A nanobody against ferrous iron transport protein A

A tyrosine on a strand of ferrous iron transport protein A was the only aromatic residue in the site this nanobody addressed. The strand also offered backbone hydrogen bonds, and nearby helices presented a mixture of nonpolar and charged side chains.

Target sequence: MKNLREAKIGETVTVVKLRGEGAVKRRIMDMGLTKGATVYIRKVAPLGDPIEVTVRGYELSLRKADAELIDVE

Starting nanobody: EVQLVESGGGLVQPGGSLRLSCAASGGGSPIKTMGWFRQAPGKEREFVAAIGWRSGGTAYADSVKGRFTISADNSKNTAYLQMNSLKPEDTAVYYCAKIRLLFEYDWGQGTLVTVSS

All structures and outcomes described here were computed from models of the interface, and none was measured. Residues are numbered sequentially along each chain, without an antibody numbering scheme.

In the starting model, binder T33 in CDR1 and A50 and A59 in CDR2 surrounded that tyrosine, target Y58. In CDR3, binder L101, L102 and F103 covered a surface running from target P50 and S61 to V24 and M31. Each mutant was made from, and compared with, the best design so far, called the incumbent.

L101E, in CDR3, made predicted affinity much lower. The leucine had rested against target P50, S61, L62 and R63, whereas the glutamate mutant could not be placed reliably on the target. Although R63 offered an opposite charge, the cost of partly burying a carboxylate probably outweighed any attraction.

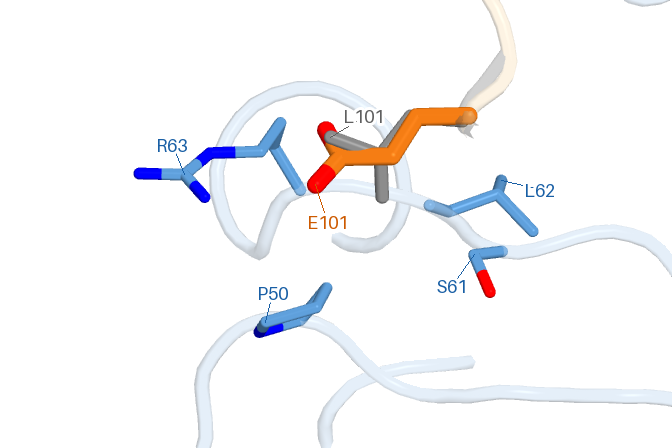
Binder change L101E beside target P50, S61, L62 and R63, with the old side chain gray, the new one orange and target residues blue. Only one of the repeated predictions is pictured each time, with dashes for its possible hydrogen bonds; the text counts only contacts that most of the models share.

The CDR3 mutant L101I/Y105H was expected to be a weaker binder. Isoleucine kept target S61 and R63 but lost P50 and L62, while histidine only grazed target R27, to which the tyrosine had hydrogen-bonded. Binder R100 gained a backbone hydrogen bond with target S61, apparently too little compensation. Either change could have been responsible.

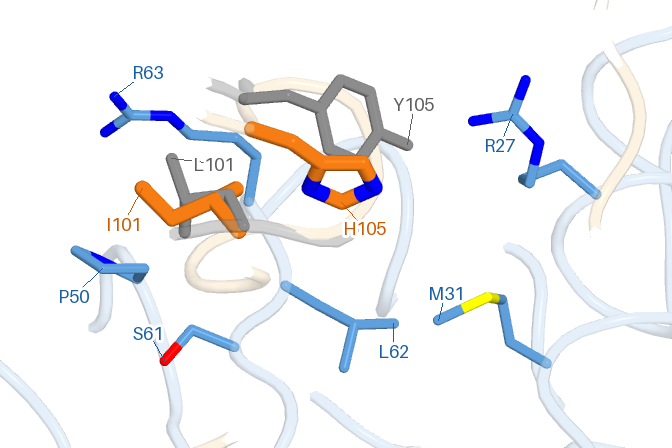
L101I/Y105H with target R27, M31, P50, S61, L62 and R63.

Predicted affinity was lower for S55G/L101I. Glycine in CDR2 gave up the serine's hydrogen bond to the backbone of target G57, and isoleucine again missed target P50 and L62. Neighbouring CDR3 residues gained contacts, but binder Y105 lost its bond to target R27. Branching close to the backbone may have suited position 101 poorly, though isoleucine was never tested alone.

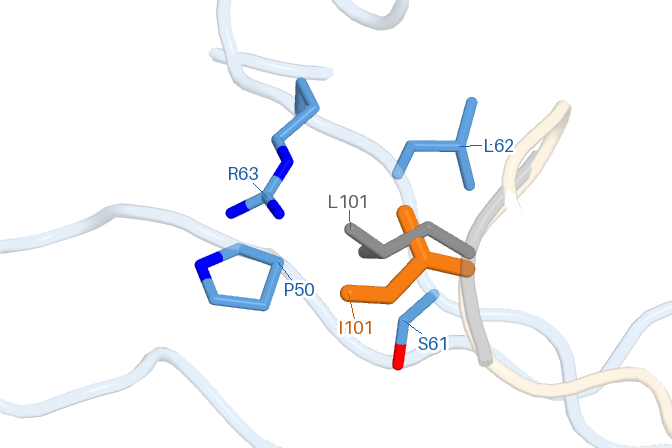
L101I with target P50, S61, L62 and R63.

G57R/T58I, in CDR2, gave a much lower predicted affinity. Both original residues had only brushed the target around R56 and Y58, and the mutant had no dependable bound arrangement. Arginine may have crowded this spot or been repelled by target R56, but its effect could not be separated from that of isoleucine.

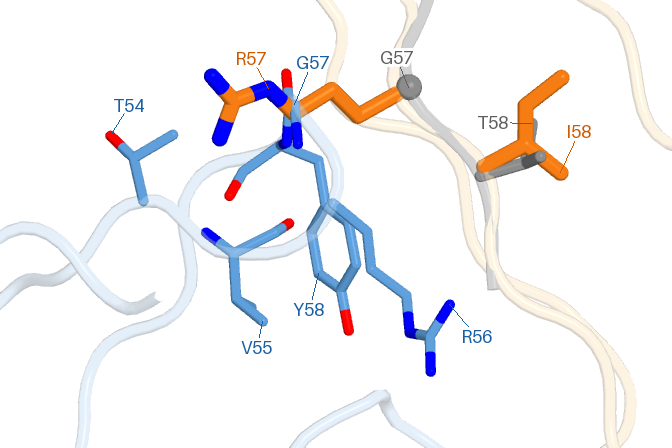
G57R/T58I laid onto the incumbent's pose, with target T54, V55, R56, G57 and Y58.

With T58D/A59L in CDR2, predicted affinity was essentially unchanged, and the starting design remained the incumbent. Leucine kept the alanine's contacts with target M31 and Y58 and also reached R56. The aspartate made only glancing contact with that arginine, forming no salt bridge, and binder I99 lost its packing against target M31. Gains and losses may have cancelled.

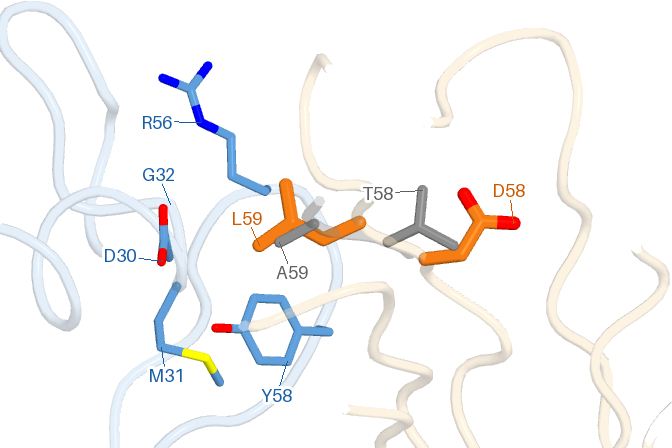
T58D/A59L with target D30, M31, G32, R56 and Y58.

R100Y/F103W, in CDR3, was predicted to bind more weakly. Position 100 hardly met target S61 with either side chain. Tryptophan retained the phenylalanine's contacts with target V24 and R27 but exchanged D66 for A23, while binder L102 traded target L62 for R27. The larger ring may have shifted the loop toward the helix bearing R27, although R100Y could have contributed.

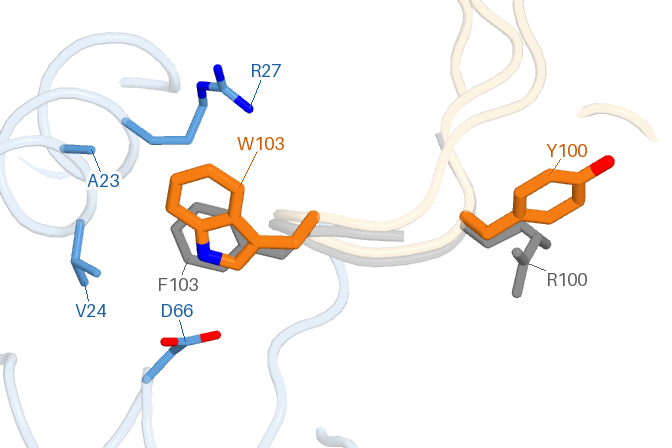
R100Y/F103W with target A23, V24, R27 and D66.

For T33N/L101M, spanning CDR1 and CDR3, predicted affinity was lower. Asparagine preserved the hydrogen bond to the backbone of target E59 but lost the threonine's packing against Y58. Methionine reached the same target residues as leucine. The contacts thus pointed toward the loss of threonine's small nonpolar surface, without excluding a cost from the more flexible methionine.

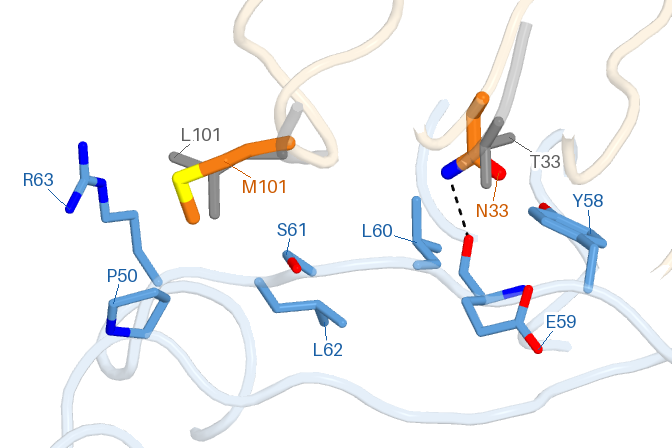
T33N/L101M with target P50 and the stretch from Y58 to R63.

A50N/A59L, in CDR2, was expected to be a stronger binder and became the incumbent. Asparagine lay against target Y58, as alanine had, and leucine again added target R56 to M31 and Y58. Binder K32 also gained a hydrogen bond to target S61. The larger side chains plausibly filled the space around the tyrosine better. Since A59L had brought no net gain alongside T58D, its partner seemed to matter, but neither change was isolated.

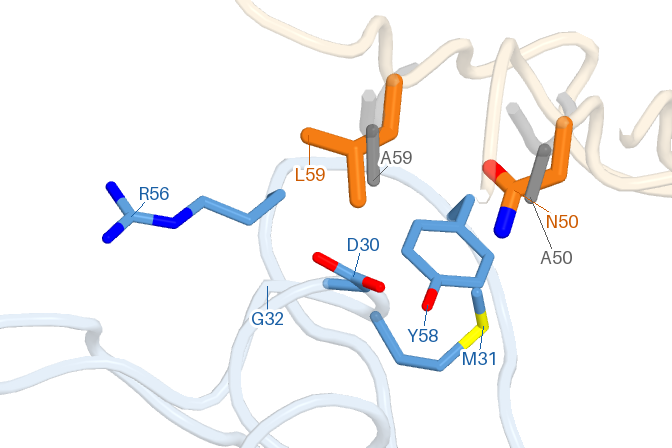
A50N/A59L with target D30, M31, G32, R56 and Y58.

Predicted affinity was far lower after N50D/F103S, in CDR2 and CDR3. The asparagine had contacted target Y58, and the phenylalanine had covered target V24, R27, I28 and D66. No trustworthy complex emerged for the mutant. Placing a charge beside the tyrosine and stripping a ring from the helical patch were both plausible causes.

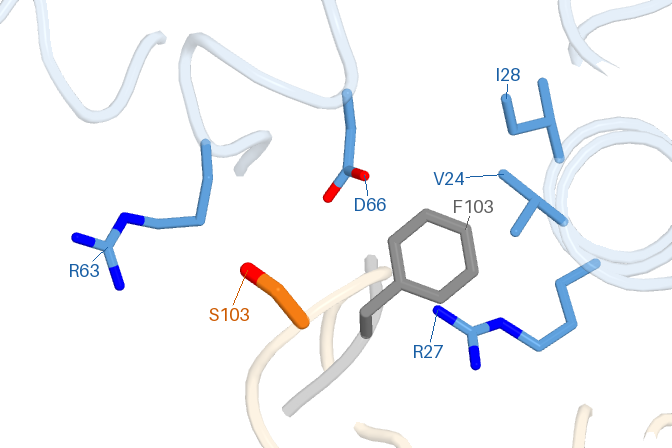
F103S with target V24, R27, I28, R63 and D66.

F103H alone lowered predicted affinity. Histidine stayed against target V24 and R27 and hydrogen-bonded to D66, but no longer reached I28. Elsewhere, binder S55, L59 and L101 lost contacts with target E59, Y58 and R63, respectively. A new polar bond apparently could not replace the fit of a nonpolar ring.

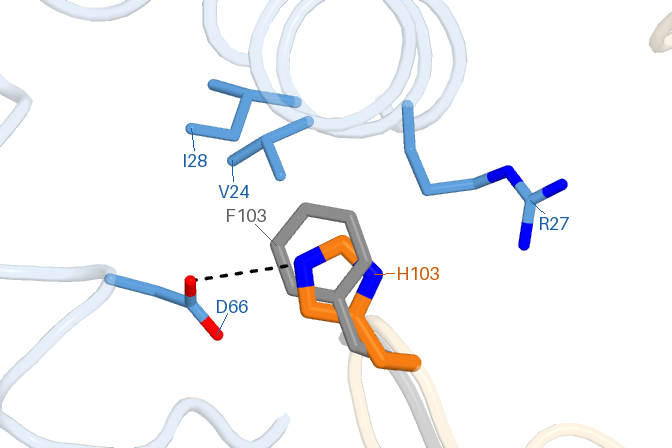
F103H with target V24, R27, I28 and D66.

The CDR3 change I99E was expected to give a much weaker binder. Isoleucine had made only marginal contact with target L60, yet the mutant could not be positioned with confidence. Direct contacts did not explain so large an effect; the nonpolar side chain may have supported the loop's shape.

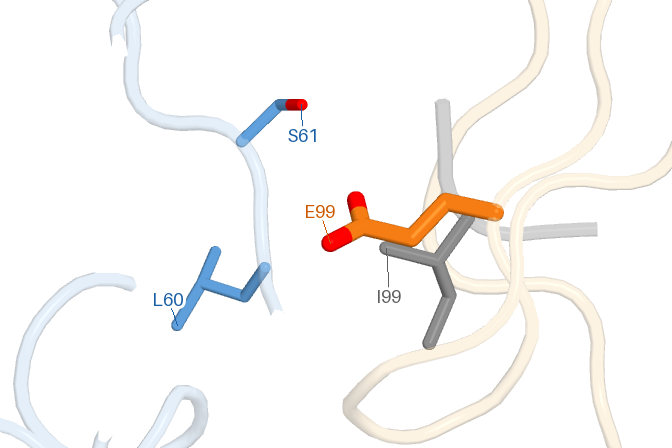
I99E with target L60 and S61.

L59A/E104D, in CDR2 and CDR3, had much lower predicted affinity. Alanine lost target M31 and only skimmed R56 and Y58. Aspartate, one methylene shorter than glutamate, lost the salt bridge to target R63, and binder L101 came away from target L62 and R63. A new hydrogen bond from binder N50 to target Y58 did not make up the difference. Both changes shortened side chains, suggesting that reach mattered at one position or both.

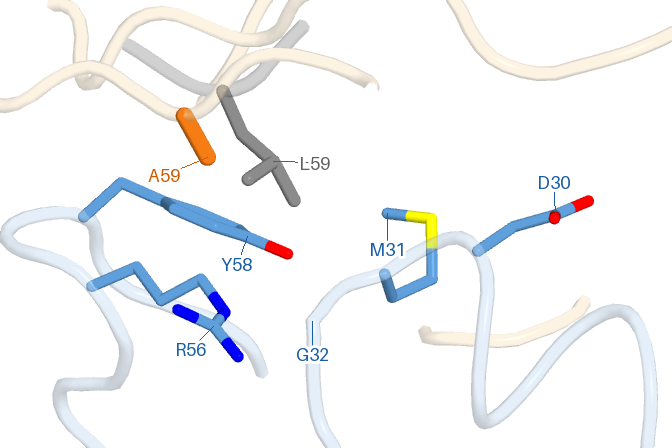
L59A with target D30, M31, G32, R56 and Y58.

The CDR2 pair N50S/G57S was predicted to bind far more weakly. Serine at binder position 50 largely withdrew from target Y58. The serine at 57 settled against target G57 and Y58 and bonded to the backbone of G57, but binder S55 lost its own bond there, and binder K32 lost its bond to target S61. The new contacts seemed to come at the expense of established ones.

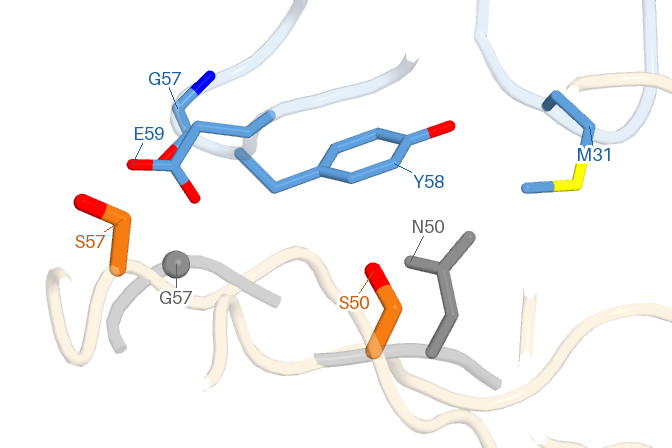
N50S/G57S with target M31, G57, Y58 and E59.

On its own, binder G57L made predicted affinity much lower. Leucine pressed against target G57, which the glycine had scarcely touched, and the hydrogen bond from binder S55 to that residue disappeared. More distant contacts went too, between binder F47 and target M31 and between binder Y105 and target R27. A side chain here probably disturbed the loop or the seating of the whole nanobody.

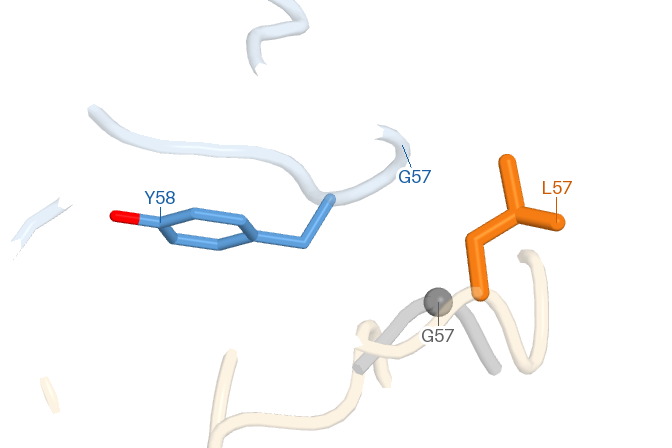
Binder G57L with target G57 and Y58.

Predicted affinity was higher with L101Y in CDR3, which joined A50N/A59L in the incumbent. Tyrosine kept the leucine's contacts with target P50, S61 and R63 and lost L62, so the contacts alone did not explain the gain. Aromatic faces often lie well against proline rings and arginine side chains. That fit may have distinguished tyrosine from the aliphatic and charged residues tried here.

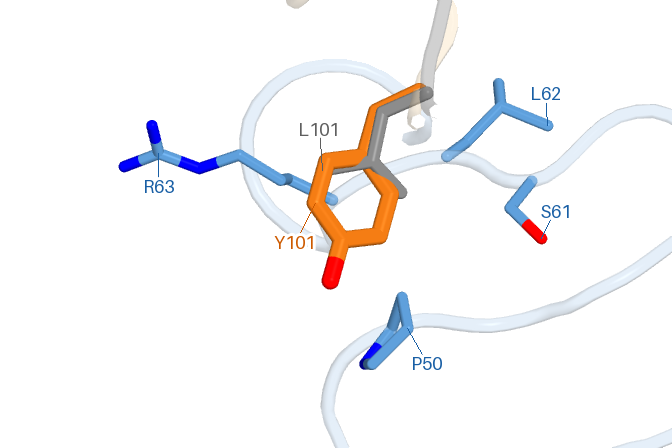
L101Y with target P50, S61, L62 and R63.

G52Y, in CDR2, was expected to be a far weaker binder. Where glycine had made little contact, tyrosine lay against target Y58 and E59 and hydrogen-bonded to E59. However, binder T33 and N50 both lost target Y58, and the backbone of binder W53 lost its bond to E59. The added ring appeared to displace the neighbours that already held this strand.

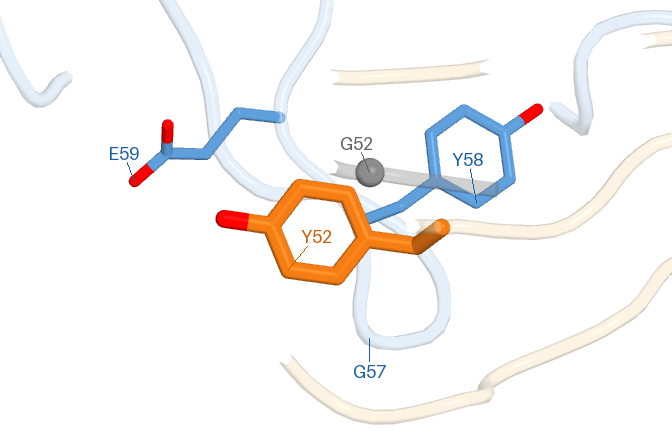
G52Y with target G57, Y58 and E59.

M34L, in CDR1, left predicted affinity about the same and was not carried forward. Neither side chain made a persistent contact with the target, consistent with a conservative exchange outside the interface.

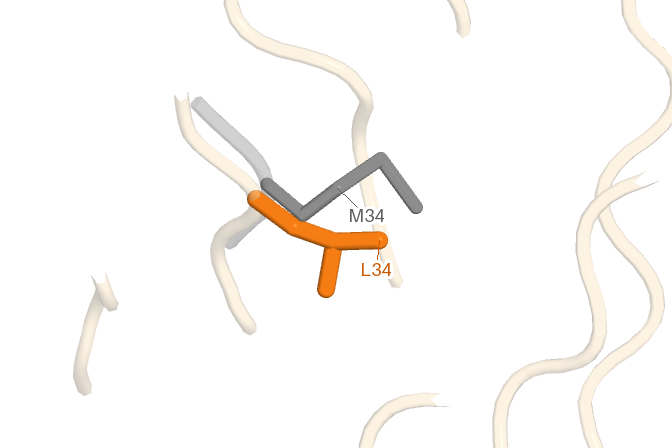
M34L, with no target residue close enough to be drawn.

For K32N/G57T, in CDR1 and CDR2, predicted affinity was much lower. Asparagine gave up the lysine's salt bridge to target E52 and its hydrogen bond to target S61. Threonine, like serine before it, bonded to the backbone of target G57 and rested against G57 and Y58. The missing charge pair and the replaced glycine could each have contributed.

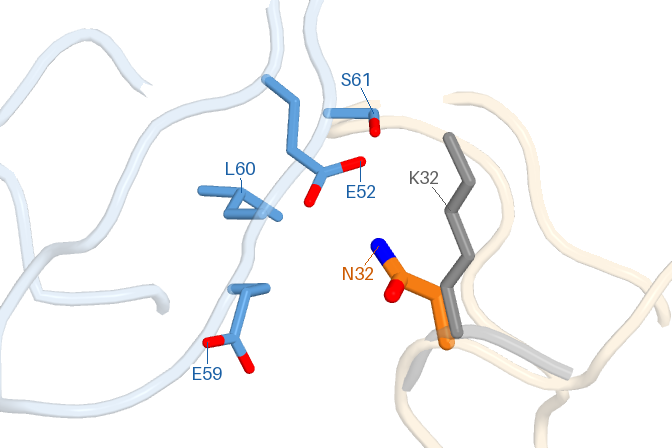
K32N with target E52, E59, L60 and S61.

The best design overall was A50N/A59L/L101Y, whose predicted affinity was much higher than that of the starting nanobody.

Final sequence: EVQLVESGGGLVQPGGSLRLSCAASGGGSPIKTMGWFRQAPGKEREFVANIGWRSGGTLYADSVKGRFTISADNSKNTAYLQMNSLKPEDTAVYYCAKIRYLFEYDWGQGTLVTVSS

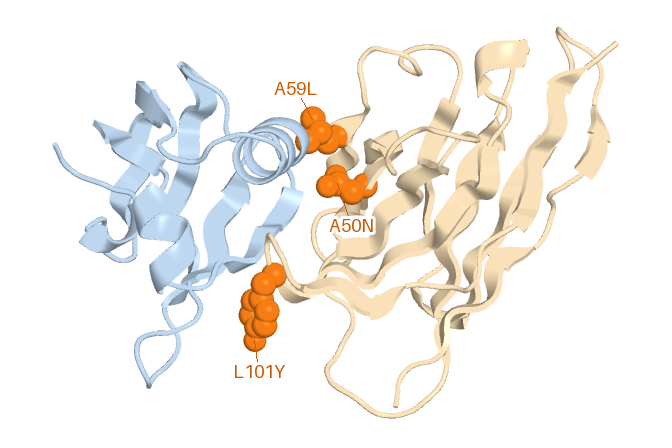
The whole final complex, with the target pale blue, the binder pale orange and the side chains changed by A50N/A59L/L101Y shown as orange spheres.

The predictions favored a binder that enclosed target Y58 without crowding it. Binder T33 and N50 lay against the ring, while leucine at 59 reached target M31 and R56. Binder T33, W53, R54 and S55 supplied hydrogen bonds to target E59, and S55 also bonded to target G57. Glycine was preferred at binder positions 52 and 57: every mutant that replaced either was predicted to bind much more weakly, even when the new side chain made contacts of its own.

In CDR3, the predictions favored tyrosine at 101 against target P50 and R63, and phenylalanine at 103 against target V24, R27 and I28. Between them, binder L102, which was never varied, combined nonpolar packing with a backbone bond to target S61. The best design also kept salt bridges from binder K32 to target E52 and from binder E104 to target R63, and a hydrogen bond from binder Y105 to target R27, although these positions were changed only in double mutants. The models disfavored glutamate at binder 99 or 101, a polar replacement at 103, and mutants that shortened the salt-bridging side chains at 32 or 104.